Engineer: The target is a bacterial SnoaL-like domain-containing protein: MTVTRTDLDRIIDEFVAAFNESEPGLDRVMSFFAEDARYLPGHEPERRGIAAIRAEFAPQFAGRHGAMTFDVYDKVIDDERRRATIRWACRLDLTGAHGRRAMPALRWFARLRYRGRMQWHGLDVFHFDTEGRITGKFTYATFRLPLMAPDRSGVS

The starting design is a 77-residue minibinder: NELLEEAKEFLIEIAETSKDSEQAYFGVRIIKEYFIDIPDFKELKDLYISYIENIIENGSGFGKEFLEEVLEIMKKK

The predicted pose of the binder on its target:
Amino acid sequence: MTVTRTDLDRIIDEFVAAFNESEPGLDRVMSFFAEDARYLPGHEPERRGIAAIRAEFAPQFAGRHGAMTFDVYDKVIDDERRRATIRWACRLDLTGAHGRRAMPALRWFARLRYRGRMQWHGLDVFHFDTEGRITGKFTYATFRLPLMAPDRSGVS
Amino acid sequence: NELLEEAKEFLIEIAETSKDSEQAYFGVRIIKEYFIDIPDFKELKDLYISYIENIIENGSGFGKEFLEEVLEIMKKK
Repeated sequence: MTVTRTDLDRIIDEFVAAFNESEPGLDRVMSFFAEDARYLPGHEPERRGIAAIRAEFAPQFAGRHGAMTFDVYDKVIDDERRRATIRWACRLDLTGAHGRRAMPALRWFARLRYRGRMQWHGLDVFHFDTEGRITGKFTYATFRLPLMAPDRSGVS
Repeated sequence: NELLEEAKEFLIEIAETSKDSEQAYFGVRIIKEYFIDIPDFKELKDLYISYIENIIENGSGFGKEFLEEVLEIMKKK
């Protein structure tokens, strides 16, 4: 057994931290993936290989959805099978300069509906190799109403 | 009001220039939530139905199932 539960827990935390760095974090995020990794970005088709995965991440890291912050609030790790699942809230800030490079329709929707700050929820299933590199990242999120809500972080 | 007039201008521009399924989705959300009770609604509804149908018909098939759901939202009263 070459990768431990503690290793996977740390890898996930570091991955999410890099993901929350926006454009500067893209290279670091990409370093977590195996060369032939699979990525499902919440919709078809599945991306395969680091070049395709980077192409899918690049617009997001460049501000396509405004300033994004992922808060992980649930984590389940199966180190024997080298799988993990995280549940998250993705908070978007599309106000002012944060929204300047965002999709116009999203910026307008957020402006009208949520005063420029919104969130949605999802989960990721991760597959890892024996060295702890991500071999699969399968994102499941919905554009249906229950998962888009005002950002109420700090309220239980 | 002034804000909705600006939004309408952008909604039309998006439908003329974009094949992005997320832009179509958020456009539909704006139309249904903010334009449903004003005269502009019929124009925007018809525009976005045609816009989404064109993406489905002439696109790579990427996100077709999602776009069909978006189309259903737009057609629903």

Where do they meet?

Analyst: Mainly at a helical stretch of the target, where A105, L106, W108, F109 and L112 form a hydrophobic surface. Binder helix 1 lies against target W108, while helix 2 covers the rest with F26, I30 and Y34. Around the edge, binder D20 and E22 form salt bridges with target R64, and binder E33 with target R113. All structures and effects here come from computational prediction of the interface, not from measurement.

Engineer: What do D20S and F26V do to the starting design?

Analyst: That mutant is predicted to bind far more weakly, and no reliable bound arrangement emerges. D20 pairs with target R64, and F26 rests against target A105, L106 and F109. Serine has no charge and valine has much less reach, so either loss could matter.

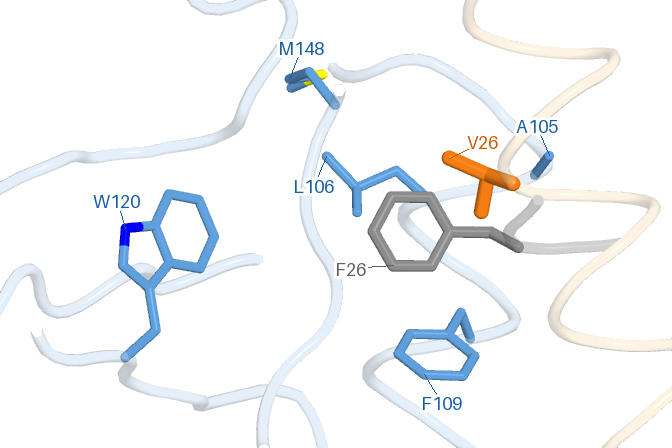
Binder F26V near target A105, L106 and F109, with the old side chain gray, the new one orange and target residues blue. Each close-up shows one of several predicted models, with close polar atoms joined by dashes; the description keeps to bonds found in a majority of the models.

Engineer: And E22I, Q23E, R29A and I30T?

Analyst: They come out behind the start in the prediction. I22 keeps contact with target M103 but loses the polar bonds to R64 and H65, and binder D20 also lets go of R64. The smaller, more polar T30 leaves target W108 and only grazes F109 and L112. E23 and A29 preserve their predecessors' packing, so I suspect positions 22 and 30.

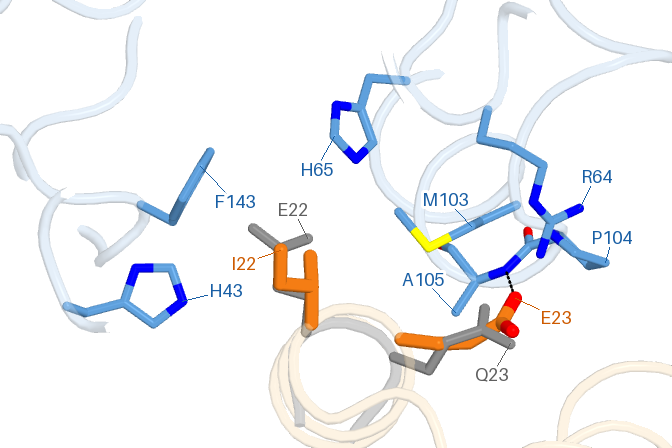
Binder Q23E and E22I near target R64, H65, M103 and A105.

Engineer: How about E6D with Y34Q?

Analyst: The pair is computed to be strongly unfavorable. D6 still touches target W108. Y34, however, lies against target L112 and R113 and hydrogen-bonds to their backbone, whereas glutamine retains only the L112 packing. Losing the ring and its hydroxyl is the likelier cause.

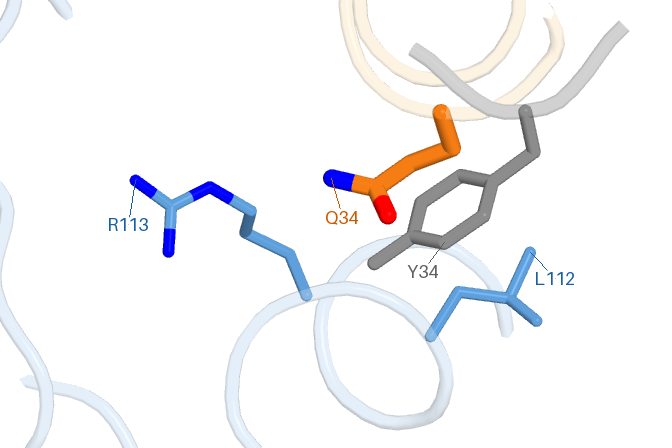
Binder Y34Q near target L112 and R113.

Engineer: What about E22Q and F26Y?

Analyst: These are expected to enhance affinity over the start, and the mutant becomes the current lead. Y26 keeps the aromatic contacts and also reaches target M103. Q22 gives up the R64 salt bridge but holds the hydrogen bond to target H65. Elsewhere, binder R29 no longer sits close to the like charge of target R113. No single change can take the credit.

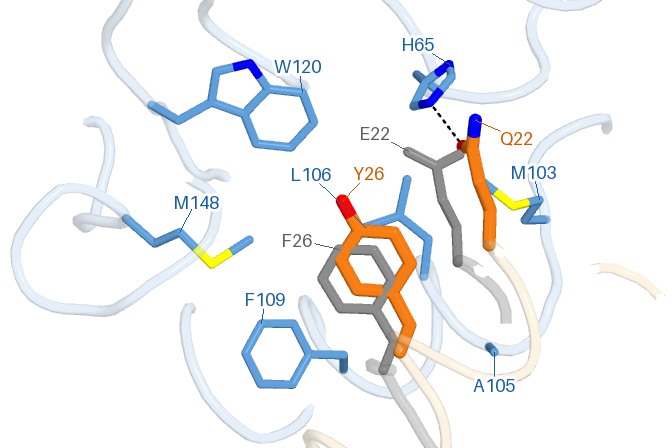
Binder F26Y and E22Q near target H65, M103, L106 and F109.

Engineer: On that lead, what do L3E and Q23E give?

Analyst: Predicted affinity is about unchanged, so neither is kept. E3 adds a salt bridge to target R111 while still touching W108 and L112. E23, like glutamine, hydrogen-bonds to the target's A105 backbone. Binder Y26 loses its M103 contact, so gains and losses may cancel.

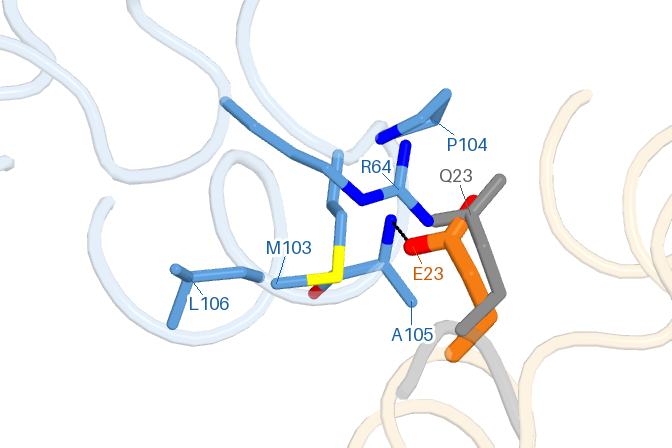
Binder Q23E near target M103, P104 and A105.

Engineer: And E9P, Q22E, Q23E and R29A together?

Analyst: This mutant is predicted to bind more tightly and takes over as the current lead. E22 restores the bridge to target R64, and binder E6 gains one to R111. E23 keeps the same contacts, while A29 stays against target F109 but loses a hydrogen bond to the F143 backbone. A more negative binder plausibly suits this arginine-rich site. Position 9 has no lasting target contact, and proline usually strains helices, so its role is unexplained.

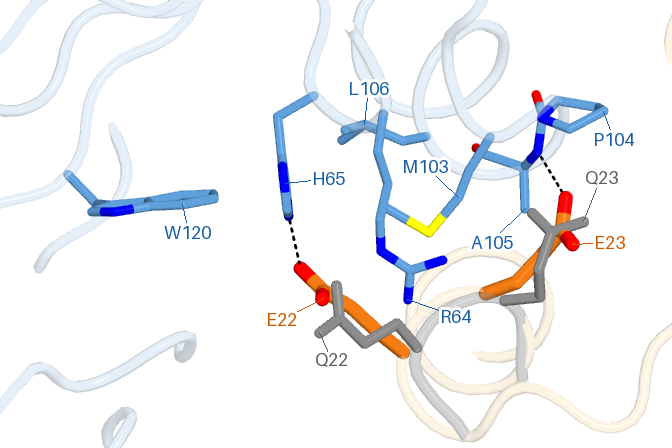
Binder Q22E and Q23E near target R64, H65, M103 and A105.

Engineer: What happens with A7W, I14L, Y25W and I30V?

Analyst: They fall far behind the current lead in the prediction. W7 adds contact with target L112, W25 reaches F109 and M148, and L14 stays at A105. But position 25 loses its hydrogen bond to the target's F143 backbone, V30 no longer touches W108, and binder E6 loses both W108 and R111. The added bulk may displace useful contacts.

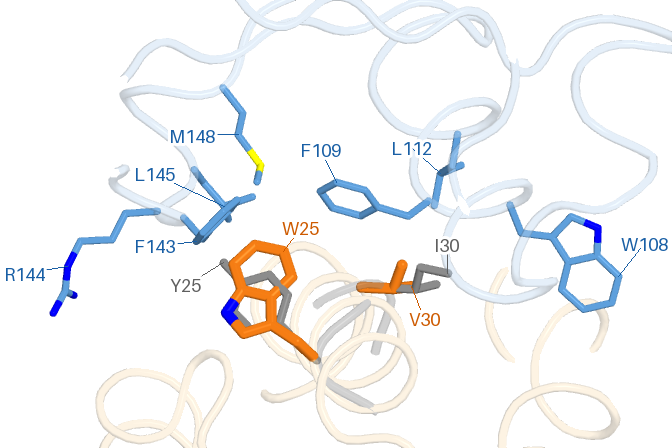
Binder Y25W and I30V near target W108, F109, L112 and F143.

Engineer: How do F10Y, E22H and E23L fare?

Analyst: They are expected to reduce affinity sharply. Y10 and L23 touch more of the target, but L23 loses the hydrogen bond to the A105 backbone, and H22 merely rests against H65. The binder shifts position, and no salt bridge to target R64 or R111 survives. Extra packing apparently cannot compensate.

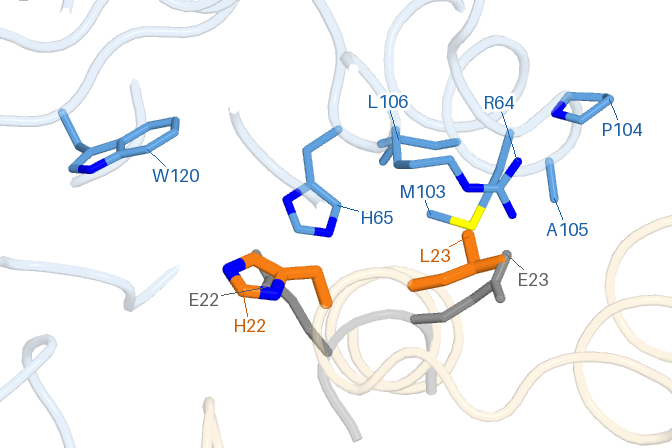
Binder E23L and E22H near target R64, H65, M103 and A105.

Engineer: What about L3M, Y34L and F62M?

Analyst: The combination is computed to be unfavorable. M3 still meets target L112, and M62, in a binder loop, still meets H43 and F143. Leucine at 34 touches L112 but has no hydroxyl to bond with its backbone, and binder I30 loses L112 too. A looser hold on that target residue may be the cost.

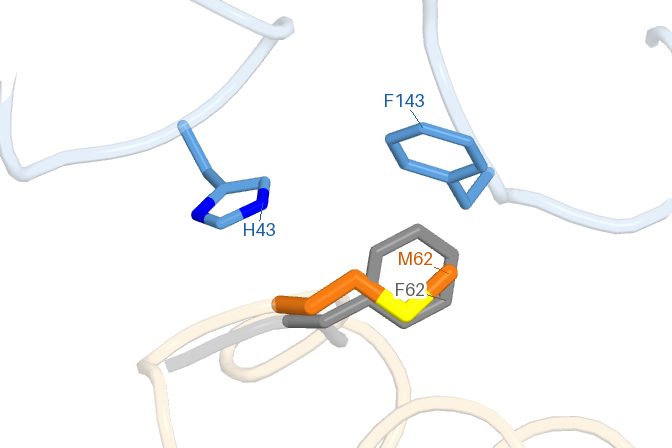
Binder F62M near target H43 and F143.

Engineer: And D20G with E22D?

Analyst: The mutant is predicted to bind more weakly. Both positions lose their bridges to target R64, and D22 also loses H65. Aspartate keeps the charge but is one carbon shorter, which suggests that reach matters. Binder E23 picks up R64, apparently without making up the difference.

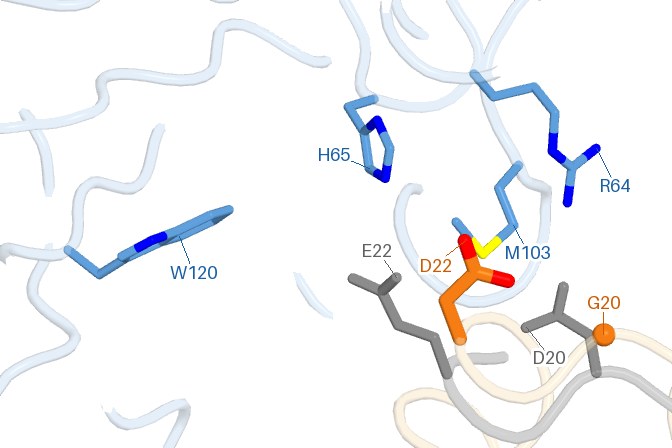
Binder E22D and D20G near target R64, H65 and M103.

Engineer: What do E22N, Y26H and Y34L do?

Analyst: Together they are computed to be highly unfavorable, with no dependable complex to inspect. They remove the charge facing target R64, put a smaller, more polar ring at the A105, L106 and F109 patch, and delete the hydroxyl near L112. Their separate costs are unknown.

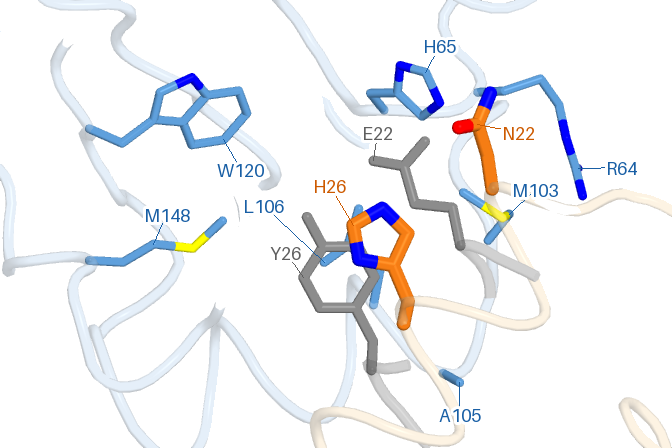
Binder Y26H and E22N near target R64, H65, A105 and L106.

Engineer: How about L3E, F10T and Y26F?

Analyst: This mutant comes out ahead in the prediction and is now the current lead. E3 bridges to target R111, and the smaller T10 still touches W108. F26 keeps A105, L106 and F109 and adds target F143 and M148, perhaps settling better without a hydroxyl. L3E was part of a neutral pair earlier and F26 was in the start, so the benefit may depend on context.

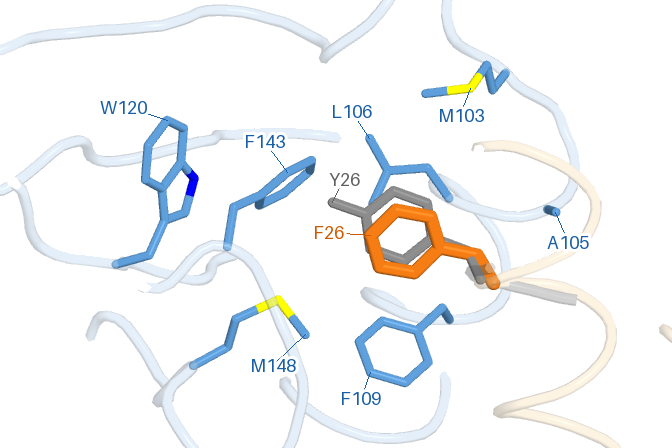
Binder Y26F near target L106, F109, F143 and M148.

Engineer: From there, what about E6Q, A7L and I30M?

Analyst: The prediction puts them about level with the current lead, which stays. Q6 loses its bridge to target R111, L7 remains against W108, and M30 adds A105 to W108 and F109. Binder Y34 also loses its hydrogen bond. Neither lost bond seems indispensable, though flexible methionine may be compensating.

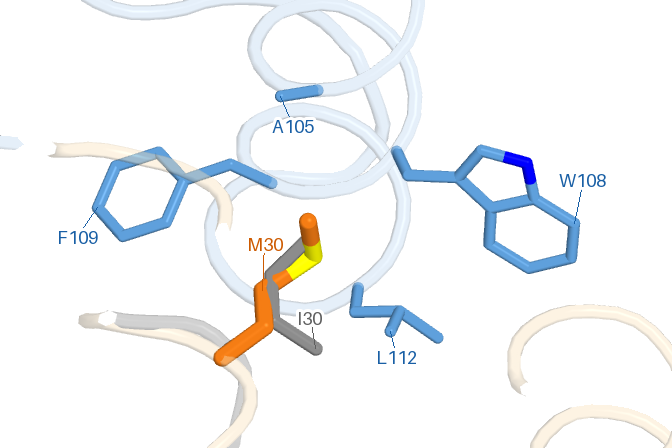
Binder I30M near target A105, W108 and F109.

Engineer: And I30F with E33D?

Analyst: Those mutations are expected to reduce affinity. F30 adds target L112 and D33 keeps the bridge to R113, while binder L4 loses L112 and E22 loses F143. A rigid ring or a shorter acid might shift the helices, but the contacts give no clear explanation.

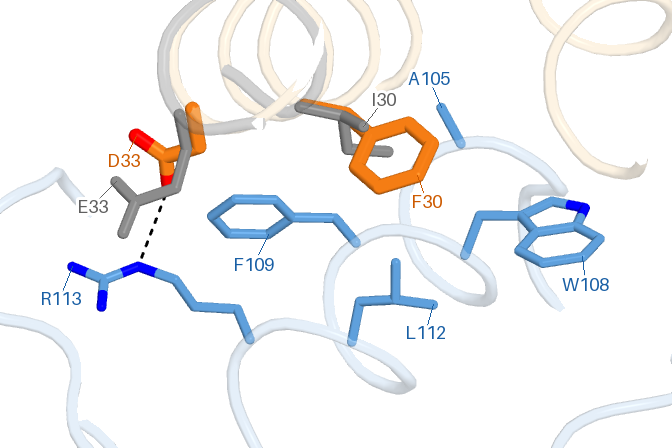
Binder I30F and E33D near target W108, F109, L112 and R113.

Engineer: What comes of E22L, F26Q and E33P?

Analyst: Much weaker binding is predicted, and the binder finds no convincing placement. The mutations remove the acids facing target R64 and R113 and put a polar amide at the hydrophobic center. Proline may also distort helix 2.

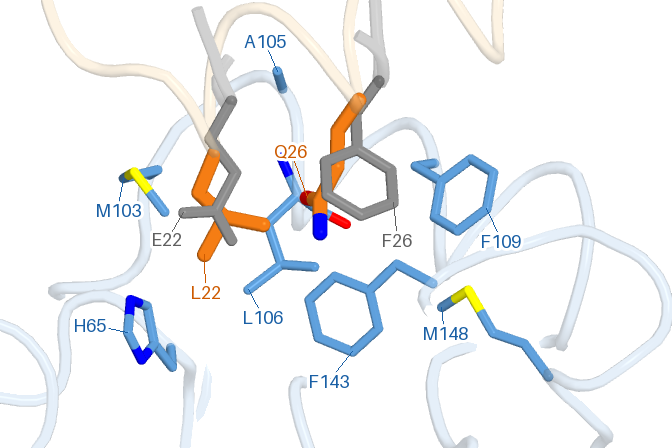
Binder F26Q and E22L near target H65, M103, L106 and F109.

Engineer: What about I14Y, Y25E and F26V?

Analyst: The mutant comes out far behind in the prediction. Y14 gains a hydrogen bond to the target's A105 backbone but leaves P104. E25 only brushes target R144 and L145, where tyrosine packed and hydrogen-bonded. V26 gains L145 but loses F109, F143 and M148. Removing neighboring rings probably leaves helix 2 poorly seated.

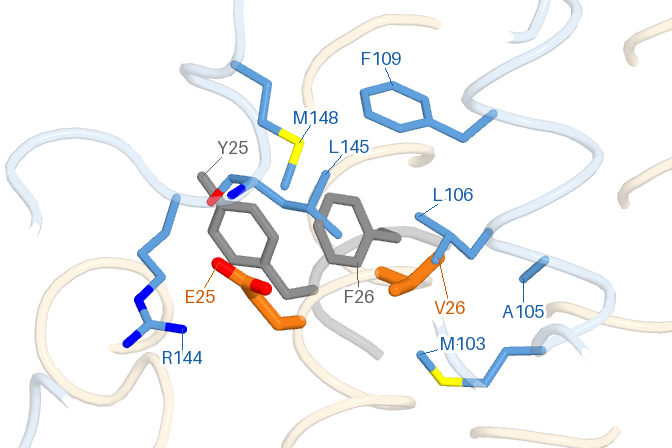
Binder F26V and Y25E near target F109, R144, L145 and M148.

Engineer: And E3R, E22K and Y25L?

Analyst: A large reduction in affinity is expected. Reversing the charges breaks the bridges to target R111 and R64, and binder D20 loses R64 too, although K22 finds target E56. L25 touches target F143 but loses the bond to the L145 backbone. Positive side chains seem poorly matched to these arginines.

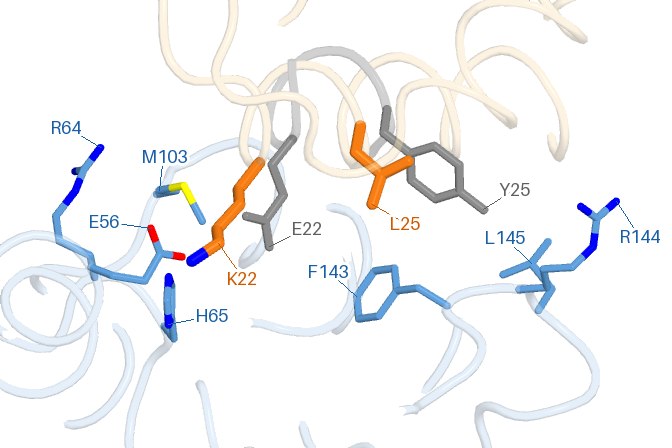
Binder E22K and Y25L near target E56, R64, F143 and L145.

Engineer: How do A7E, T10I, F26W and Y34S compare?

Analyst: They are computed to be very unfavorable. E7 and I10 both still touch target W108, and W26 trades F143 for M118. Serine at 34 has a hydroxyl but makes no lasting contact, presumably being too short. Binder E3 also loses R111. With W26 still extensively packed, the damage may lie elsewhere.

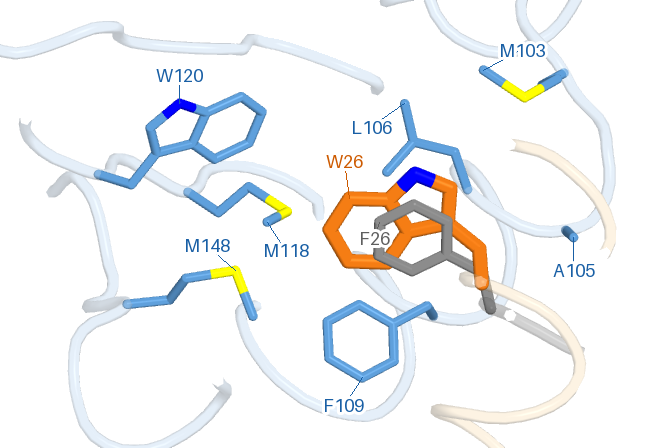
Binder F26W near target L106, F109, M118 and M148.

Engineer: What about E22F with F26A?

Analyst: This pair is predicted to bind more weakly. A26 retains only target A105 and L106. F22 lies against H65 and L106 but loses glutamate's polar bonds, and binder D20 releases R64. The setback is milder than in either F26V mutant, perhaps because the new ring partly replaces the old.

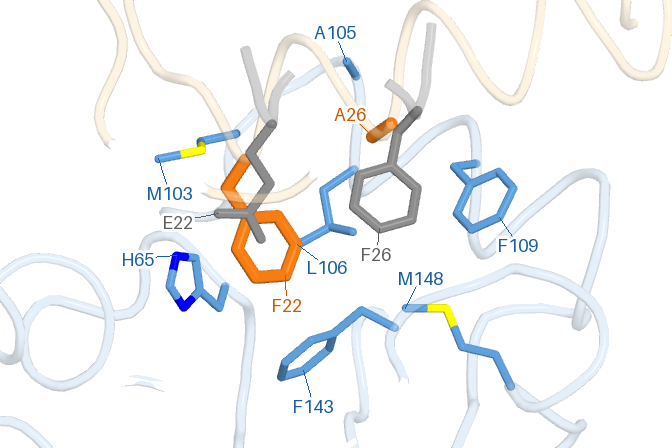
Binder F26A and E22F near target H65, A105, L106 and F109.

Engineer: Which design is best overall?

Analyst: The current lead, carrying L3E, E9P, F10T, Q23E and R29A, with positions 22 and 26 back at their starting residues. It is predicted to bind far more tightly than the start, with a confidently modelled interface.

Its sequence is: NEELEEAKPTLIEIAETSKDSEEAYFGVAIIKEYFIDIPDFKELKDLYISYIENIIENGSGFGKEFLEEVLEIMKKK

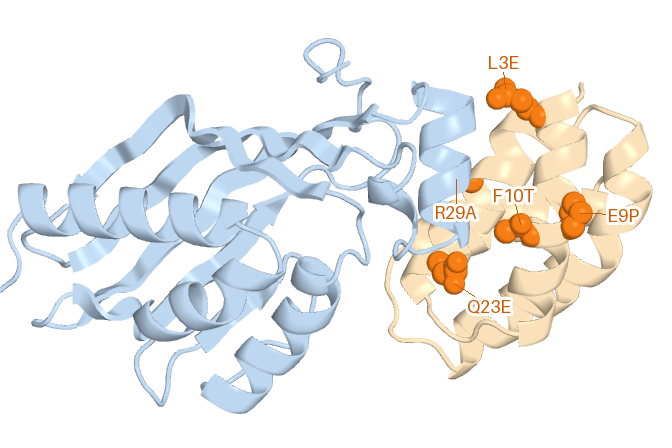
The final complex, with the target pale blue, the binder pale orange and side chains differing from the start as orange spheres.

Engineer: So what does this target want from a binder?

Analyst: The predictions favor a hydrophobic center with an acidic rim. Binder position 26 does best with phenylalanine or tyrosine against target A105, L106 and F109. Position 30 suits isoleucine or methionine beside W108 and F109. Tyrosine is favored at binder 25, by the target's 143 to 145 loop, and at 34, by L112, where it can both pack and hydrogen-bond.

On the rim, the predictions favor D20 and E22 facing target R64, E33 facing R113, and E3 or E6 facing R111. Glutamine also works at 22 and 23, so not every charge is essential. Small residues suffice at binder 10 and 29.

They argue against positive charges facing those arginines, shortened acids, small or strongly polar replacements at 26, and bulk that displaces polar bonds. Since the mutations always come in groups, each single-position preference remains an inference.